# Mutating a nanobody against a MIP18 family-like domain

A loop-borne tryptophan, with its broad double ring, is the most distinctive residue of this binding site. Near it lie leucines, prolines and a methionine, along with a loop where tyrosines alternate with acidic residues. The target is a MIP18 family-like domain-containing protein from an unclassified Candidatus Omnitrophota organism, and the binder is a 119-residue nanobody.

Target sequence: MEPERTLEEKIWDALRLCYDYEIPVNIVELGLIYGFKIEELPGGWKSVEVRMTFTSPMCPMGDLIKKDVERRVATVPGVKQVSVVIAFDPPWDPTRMTEAAKLQLGLL

Starting nanobody: QVQLVESGGGLVQAGGSLRLSCAASGSISFVIAMGWYRQAPGKQRELVAAINVIGIITYADSVKGRFTISRDNAKNTVYLQMNSLKPGDTAVYYCNLKSFGSGREKDYWGQGTQVTVSS

This is the structural model for those sequences.
């Protein structure tokens, strides 16, 4: 049996299921997630605020990606509220990609 | 849609120099690489130089030391400085942009600019 994953680990797992609809790499490997905050709610519930960006400020699929993140993180047991804050400060840049993502995209 | 506009081609004597530029415009998603290819009459289109999104540059062996590729990321523009030109460099030079869109790699090509090197 595997040890129980932490809430933070479960949130990261959920985020890895989200993709940029144009790029065949999950948004965590692309370096789009700047972080998240967990706040306590009454009854032991959690509120999660995800800070993320896009590879371009004019991402046409941005609203869909944002909604997918909200839905995926909301499936984590104990999470009652999810909000997503889009930030372009700092702007995304290619060095934020993991080495695995760079290899998968054929950049190395 | 992505449009690529080349400029800087022309007629030059052997030993001379030209600078090509290519500006990309339109709905540019995720740029993987930009570069230059060339095609001489009766030959297949061949890579001359390319620079990818993380800055790795590739040159054809026939142009190393004579040609320099560079880019201006803010303008989605790529340049080719062509020095010590030889008659064998005569070709139509095409700008290429490789990107991802809808989960697929896509190639975009310019209309081409003629480079003619006289003896």
């Amino acid at each position: 049996m595997e040890p129980e994953r932490t809430l933070e680990e479960k949130i990261w797992d959920a985020l890895r299921l989200c993709y940029d609809y144009e790029i065949p790499v999950n948004i965590v490997e692309l370096g789009l997630i700047y972080g998240f905050k967990i706040e306590e709610l009454p009854g032991g519930w959690k509120s999660v605020e995800v800070r993320m960006t896009f590879t371009s400020p004019m991402c046409p699929m941005g609203d869909l990606i944002k909604k997918d993140v909200e839905r995926r993180v909301a499936t984590v047991p104990g999470v009652k509220q999810v909000s997503v804050v889009i930030a372009f400060d700092p702007p995304w840049d290619p060095t934020r990609m993991t080495e695995a993502a760079k290899l998968q995209l054929g950049l190395l | 849609q992505v449009q690529l506009v080349e400029s800087g081609g022309g007629l030059v004597q052997a030993g001379g120099s030209l600078r090509l530029s290519c500006a990309a415009s339109g709905s540019i998603s995720f740029v993987i690489a930009m570069g230059w290819y060339r095609q001489a009459p009766g030959k297949q289109r061949e890579l001359v130089a390319a620079i990818n999104v993380i800055g790795i540059i590739t040159y054809a062996d026939s142009v190393k030391g004579r040609f320099t590729i560079s880019r201006d990321n803010a303008k989605n523009t790529v340049y080719l400085q062509m020095n010590s030109l030889k008659p064998g460099d005569t070709a139509v030079y095409y700008c290429n942009l490789k990107s991802f869109g809808s989960g697929r790699e896509k190639d975009y090509w310019g209309q081409g600019t003629q480079v003619t090197v006289s003896s």

All structures and changes in binding described here were computed, and none was measured. Numbering runs sequentially along each chain rather than following an antibody scheme.

At the start, the nanobody's CDR1 placed Phe30 against that tryptophan, Trp92. CDR2 met the target around Leu107 and Leu108, while CDR3 reached Glu22, Pro24 and Leu105. Each candidate was made by mutating the working design, the best nanobody up to that point, and was then compared with it.

## F30L, N52H and G103I

With F30L, N52H and G103I, predicted binding was reduced. Phe30 had rested against the target's Ile23, Thr55, Trp92, Met97 and Leu105. Asn52 had hydrogen-bonded to the backbone of target Leu107, and Gly103 to that of Glu22. The candidate had no reliable bound structure, and with all three CDRs altered, no single mutation could be blamed.

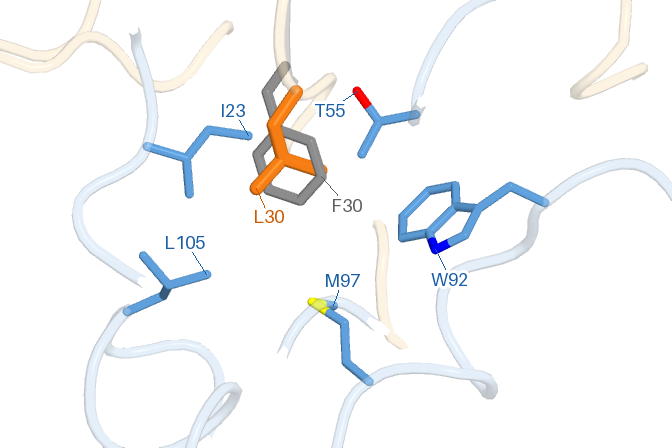
F30L near target Ile23, Thr55, Trp92, Met97 and Leu105, with the old side chain gray, the new one orange and target residues blue. These views use one predicted model apiece and draw its polar contacts as dashes; the text follows the consensus of the predictions, so the two can differ.

## F100V and S102D

The CDR3 pair F100V and S102D came out behind in the prediction. Phe100 had covered the target's Pro24 and Leu105, while Ser102 only grazed Tyr21 and Glu22. The new binding position was uncertain, but valine may have been too short to replace the ring, and aspartate may have been repelled by Glu22.

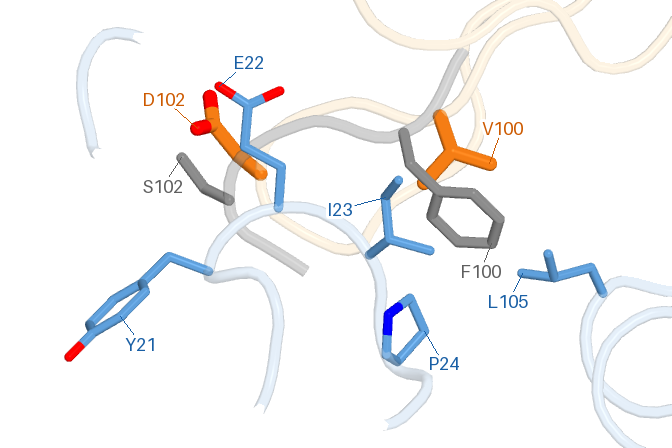
F100V and S102D beside target Tyr21, Glu22, Ile23, Pro24 and Leu105.

## V53F and F100R

Combining V53F with F100R was predicted to be deleterious. Both original residues had made nonpolar contacts, Val53 with the target's Pro94 and Leu107, and Phe100 with Pro24 and Leu105. Extra bulk at the first spot or charge at the second could have interfered, though the candidate could not be placed dependably enough to tell.

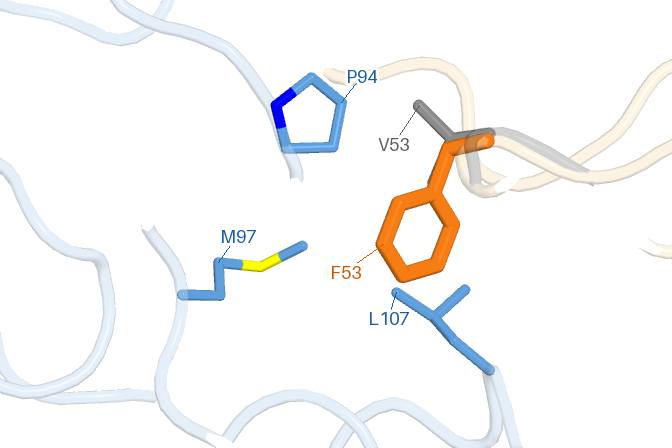
V53F overlaid on the earlier design's pose, near target Pro94, Met97 and Leu107.

## S29K, I54R and F100M

Predicted affinity was lower with S29K, I54R and F100M. Ser29 had only brushed the target's Glu22, but Ile54 had leaned on Leu107 and Phe100 on Pro24 and Leu105. No trustworthy complex emerged. Swapping those two hydrophobic residues for more flexible ones may have cost more than a lysine near Glu22 could repay.

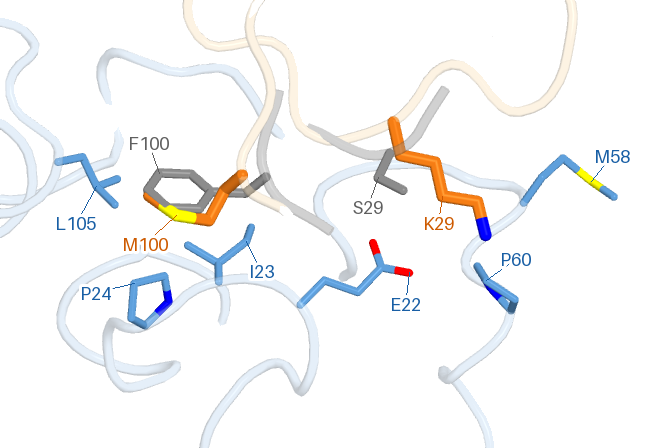
S29K and F100M superimposed on the earlier pose, with target Glu22, Ile23, Pro24, Met58, Pro60 and Leu105.

## N52V and I54F

The CDR2 mutations N52V and I54F gave a nanobody predicted to bind more weakly. Both positions had engaged the target's Leu107, Asn52 by a hydrogen bond and Ile54 by nonpolar contact. A valine side chain cannot hydrogen-bond, and phenylalanine needs more room than isoleucine. Either might have mattered, but the new contacts remained unresolved.

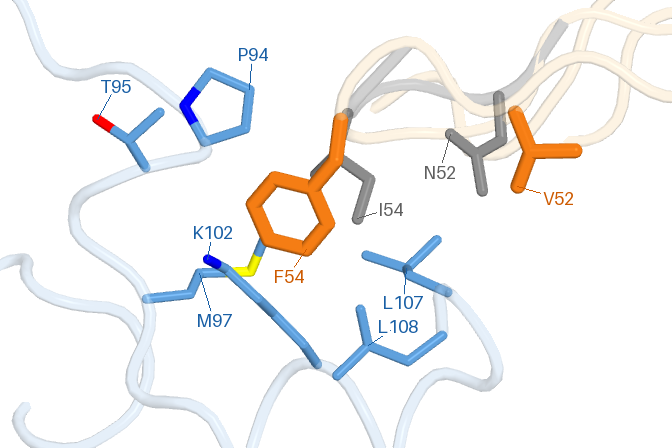
N52V and I54F laid over the earlier pose, near target Pro94, Thr95, Met97, Lys102, Leu107 and Leu108.

## I56Q

On its own, I56Q reduced predicted binding. Ile56 had lain against the target's Leu108, and the glutamine version found no well-defined position on the target. Glutamine's short hydrocarbon stem and polar amide may have covered that leucine poorly. The starting nanobody was still the working design.

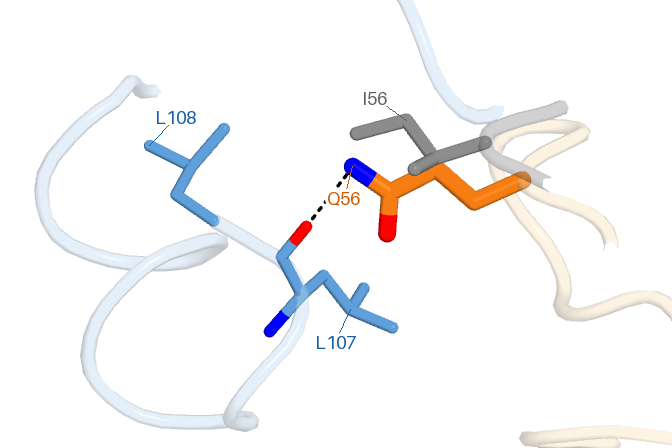
I56Q next to target Leu107 and Leu108.

## G101R and S102R

With G101R and S102R in CDR3, predicted binding was improved. Position 101 stayed at the fringe of the target's Glu22. At position 102, serine's glancing contact with Tyr21 and Glu22 gave way to a hydrogen bond from the Arg102 backbone to Glu22. Positive charge near an acidic loop plausibly helped too, although no salt bridge appeared and the two mutations' shares could not be separated. Both entered the working design.

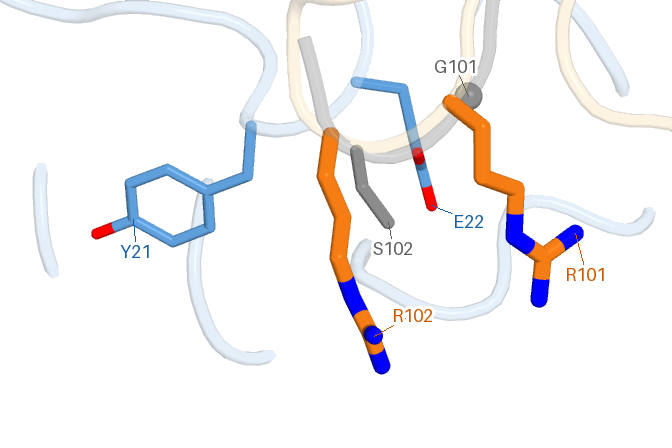
G101R and S102R alongside target Tyr21 and Glu22.

## F100L, R101F and R102E

The candidate carrying F100L, R101F and R102E fell behind the working design in the prediction. Leu100 met the target's Ile23 instead of Pro24 and Leu105. Phe101 remained peripheral, and Glu102 lost the hydrogen bond to Glu22. Elsewhere, the nanobody's Phe30 parted from target Met97. Altered packing and a reversal of charge beside the acidic loop were both plausible causes.

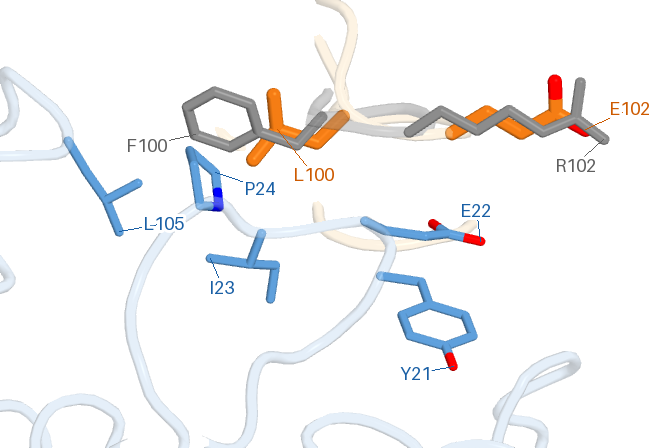
F100L and R102E with target Tyr21, Glu22, Ile23, Pro24 and Leu105.

## I54V, F100Y and R101K

Together, I54V, F100Y and R101K lowered predicted affinity. In the working design, Ile54 reached the target's Lys102, Leu107 and Leu108, and the shorter valine gave up Leu108. Tyr100 kept the contacts with Pro24 and Leu105, while Lys101 skimmed Glu22 as arginine had. The lost leucine contact was the visible difference, though not a proven cause.

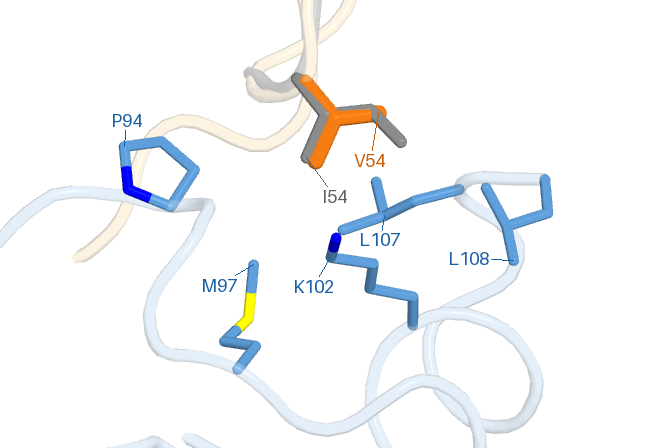
I54V among target Pro94, Met97, Lys102, Leu107 and Leu108.

## F30Y, N52H and R102Y

Predicted binding was sharply reduced by F30Y, N52H and R102Y. They replaced the phenylalanine nestled among the target's Ile23, Thr55, Trp92 and Met97, along with residues that hydrogen-bonded to Leu107 and Glu22. No credible bound arrangement was found. Burying a tyrosine hydroxyl at position 30 may have been costly, but the other mutations were equally suspect.

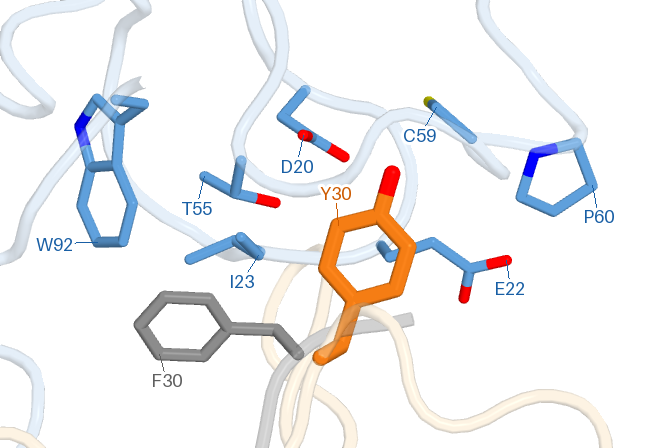
F30Y mapped onto the earlier pose, near target Asp20, Glu22, Ile23, Thr55, Cys59, Pro60 and Trp92.

## F100Y

F100Y alone left predicted binding essentially unchanged. Tyrosine covered the target's Pro24 and Leu105 just as phenylalanine had, suggesting that the ring did the work and the hydroxyl was tolerated. This pointed to I54V, R101K or the combination as the source of the earlier triple mutant's loss. The working design kept Phe100.

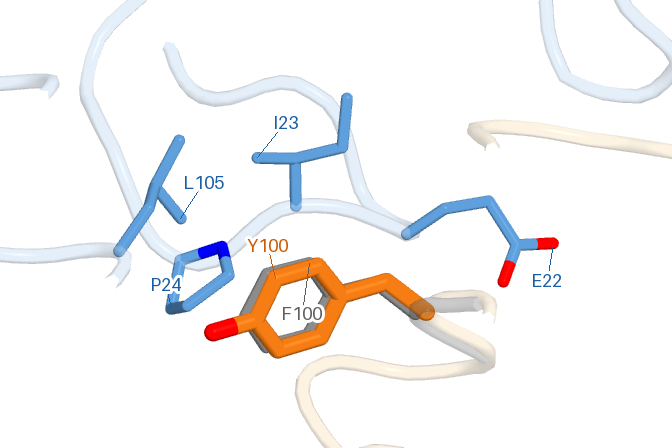
F100Y near target Glu22, Ile23, Pro24 and Leu105.

## I28V, F30W and N52F

A nanobody with I28V, F30W and N52F was predicted to bind much more weakly, and its placement was unreliable. Ile28 had made no consistent contact with the target, so the other two mutations were likelier causes. Tryptophan may have overfilled the space by the target's Ile23, Thr55, Trp92 and Met97, and a phenylalanine side chain could not reproduce Asn52's hydrogen bond to Leu107.

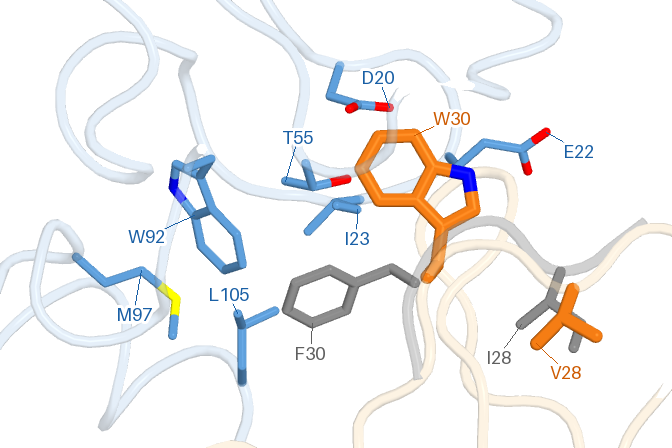
I28V and F30W overlaid on the earlier pose, with target Asp20, Glu22, Ile23, Thr55, Trp92, Met97 and Leu105.

## G103R

The single mutation G103R was predicted to be beneficial. Glycine had offered a backbone-to-backbone hydrogen bond with the target's Glu22. Arginine preserved it, added a hydrogen bond to the Asp20 backbone, and lay against Tyr21, Glu22 and Pro24. Its long stem and hydrogen-donating tip seemed well suited to a loop offering both nonpolar surface and oxygen atoms. Arg103 joined the working design.

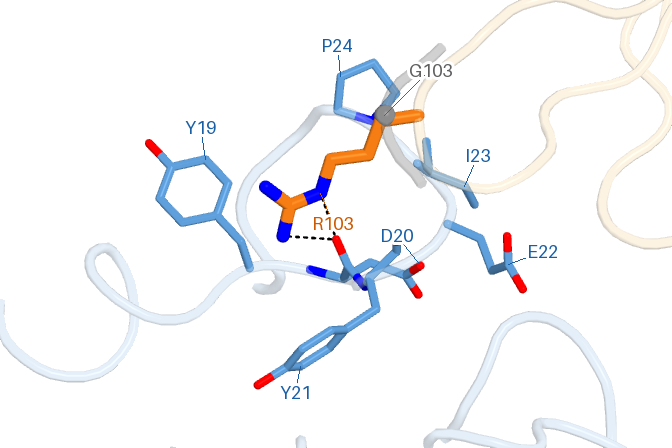
G103R beside the target loop from Tyr19 to Pro24.

## V53F

V53F by itself came out far behind in the prediction. The ring retained valine's contacts with the target's Pro94 and Leu107 and added Trp92 and Met97. The nanobody's Ser29 also settled against target Glu22 and Phe30 against Leu105, while Ile56 lost Leu108. The broader contact did not explain the result. Possibly the larger side chain pushed the nanobody into a poorer fit.

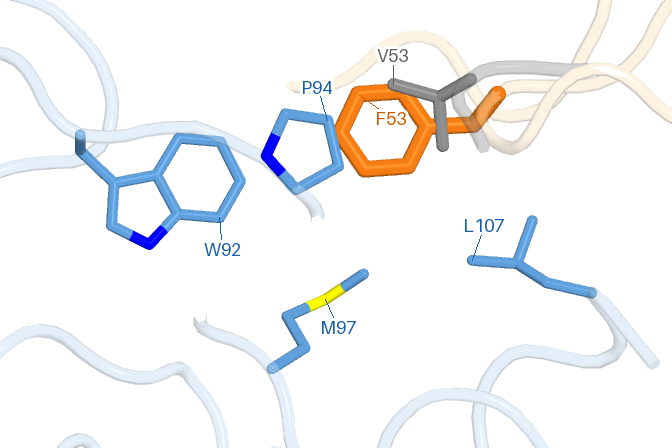
V53F with target Trp92, Pro94, Met97 and Leu107.

## F30W and R103Y

Predicted affinity was much lower with F30W and R103Y. Phe30 had been seated against the target's Ile23, Thr55 and Trp92, and Arg103 had hydrogen-bonded to Asp20 and Glu22. The modelled complex was too uncertain to show what replaced these contacts. Crowding at position 30, loss of the arginine side chain, or both could have been responsible.

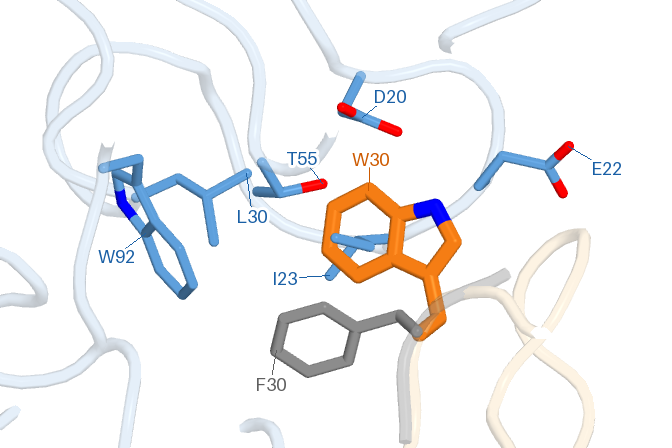
F30W superimposed on the earlier pose, near target Asp20, Glu22, Ile23, Leu30, Thr55 and Trp92.

## I54L

I54L was predicted to be neutral. Leucine kept isoleucine's contacts with the target's Lys102, Leu107 and Leu108 and also reached Pro94, while the nanobody's Asn52 stopped resting against Leu107. The gain and loss may have offset each other, and Ile54 stayed.

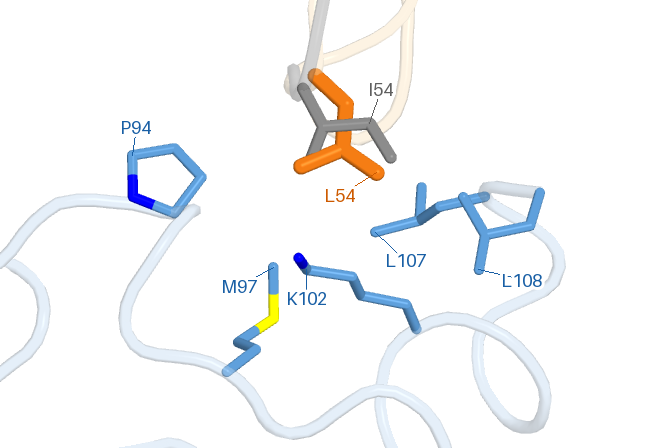
I54L among target Pro94, Met97, Lys102, Leu107 and Leu108.

## S29G, I56R and D107E

The candidate with S29G, I56R and D107E was predicted to bind more tightly. Gly29 only brushed the target's Glu22, as serine had, and the nanobody's position 107 made no lasting contact before or after. Arg56 took over isoleucine's place against target Leu108, perhaps because its hydrocarbon stem is longer than that of the glutamine tried earlier. These contacts did not account for the gain, and no one mutation could be credited. All three were carried forward.

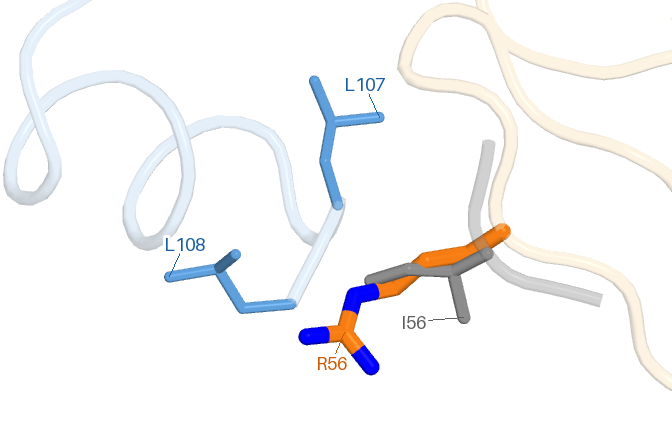
I56R next to target Leu107 and Leu108.

## I54L and F100Y

Pairing I54L with F100Y made no appreciable difference to predicted binding. Leu54 added the target's Pro94 to the contacts with Lys102 and Leu107, and Tyr100 again covered Pro24 and Leu105. As when tried separately, both seemed to be adequate substitutes, and the working design was left as it was.

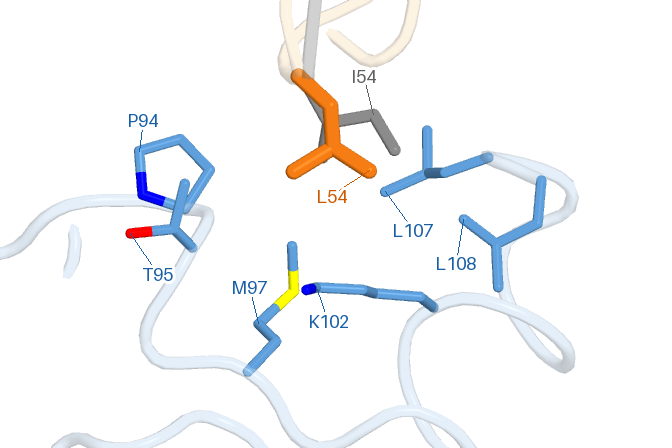
I54L near target Pro94, Thr95, Met97, Lys102, Leu107 and Leu108.

## The resulting nanobody

The best design overall carried S29G, I56R, G101R, S102R, G103R and D107E. It came out far ahead of the starting nanobody in the prediction, with moderate confidence in its modelled interface.

Final nanobody: QVQLVESGGGLVQAGGSLRLSCAASGSIGFVIAMGWYRQAPGKQRELVAAINVIGRITYADSVKGRFTISRDNAKNTVYLQMNSLKPGDTAVYYCNLKSFRRRREKEYWGQGTQVTVSS

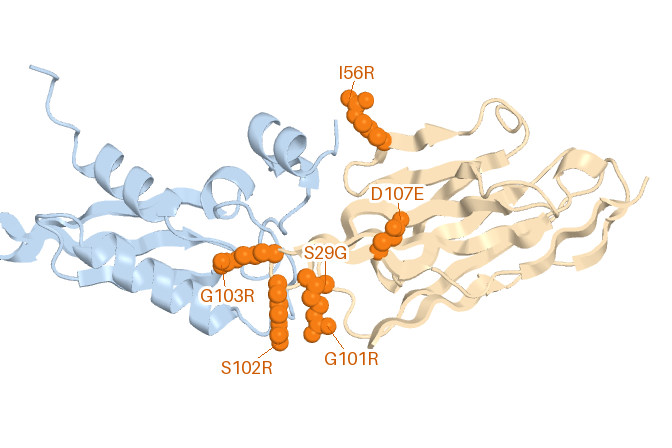
The whole final complex, with the target pale blue, the nanobody pale orange and side chains that differ from the start as orange spheres.

## What this target wants from a binder

The predictions favored positive charge in CDR3, facing the target's loop from Asp20 to Pro24. The clearest case was arginine at position 103, which combined hydrogen bonds with packing. Arginines at 101 and 102 helped as a pair, whereas both candidates with an acidic residue at 102 fell behind. Next door, position 100 did best with phenylalanine or tyrosine over target Pro24 and Leu105.

In CDR1, the predictions favored keeping Phe30 against the target's Ile23, Thr55 and Trp92. In CDR2, they favored Asn52 for its hydrogen bond to the target's Leu107 backbone. Every candidate that replaced either residue did worse, although always with other mutations present.

The rest of CDR2 appeared to need nonpolar surface of the right size: valine at 53 against target Pro94 and Leu107, isoleucine or leucine at 54 against Lys102 and Leu107, and isoleucine or arginine at 56 against Leu108. The clearest choices to avoid were glutamine at 56 and, above all, phenylalanine at 53, which touched more of the target yet greatly weakened predicted binding.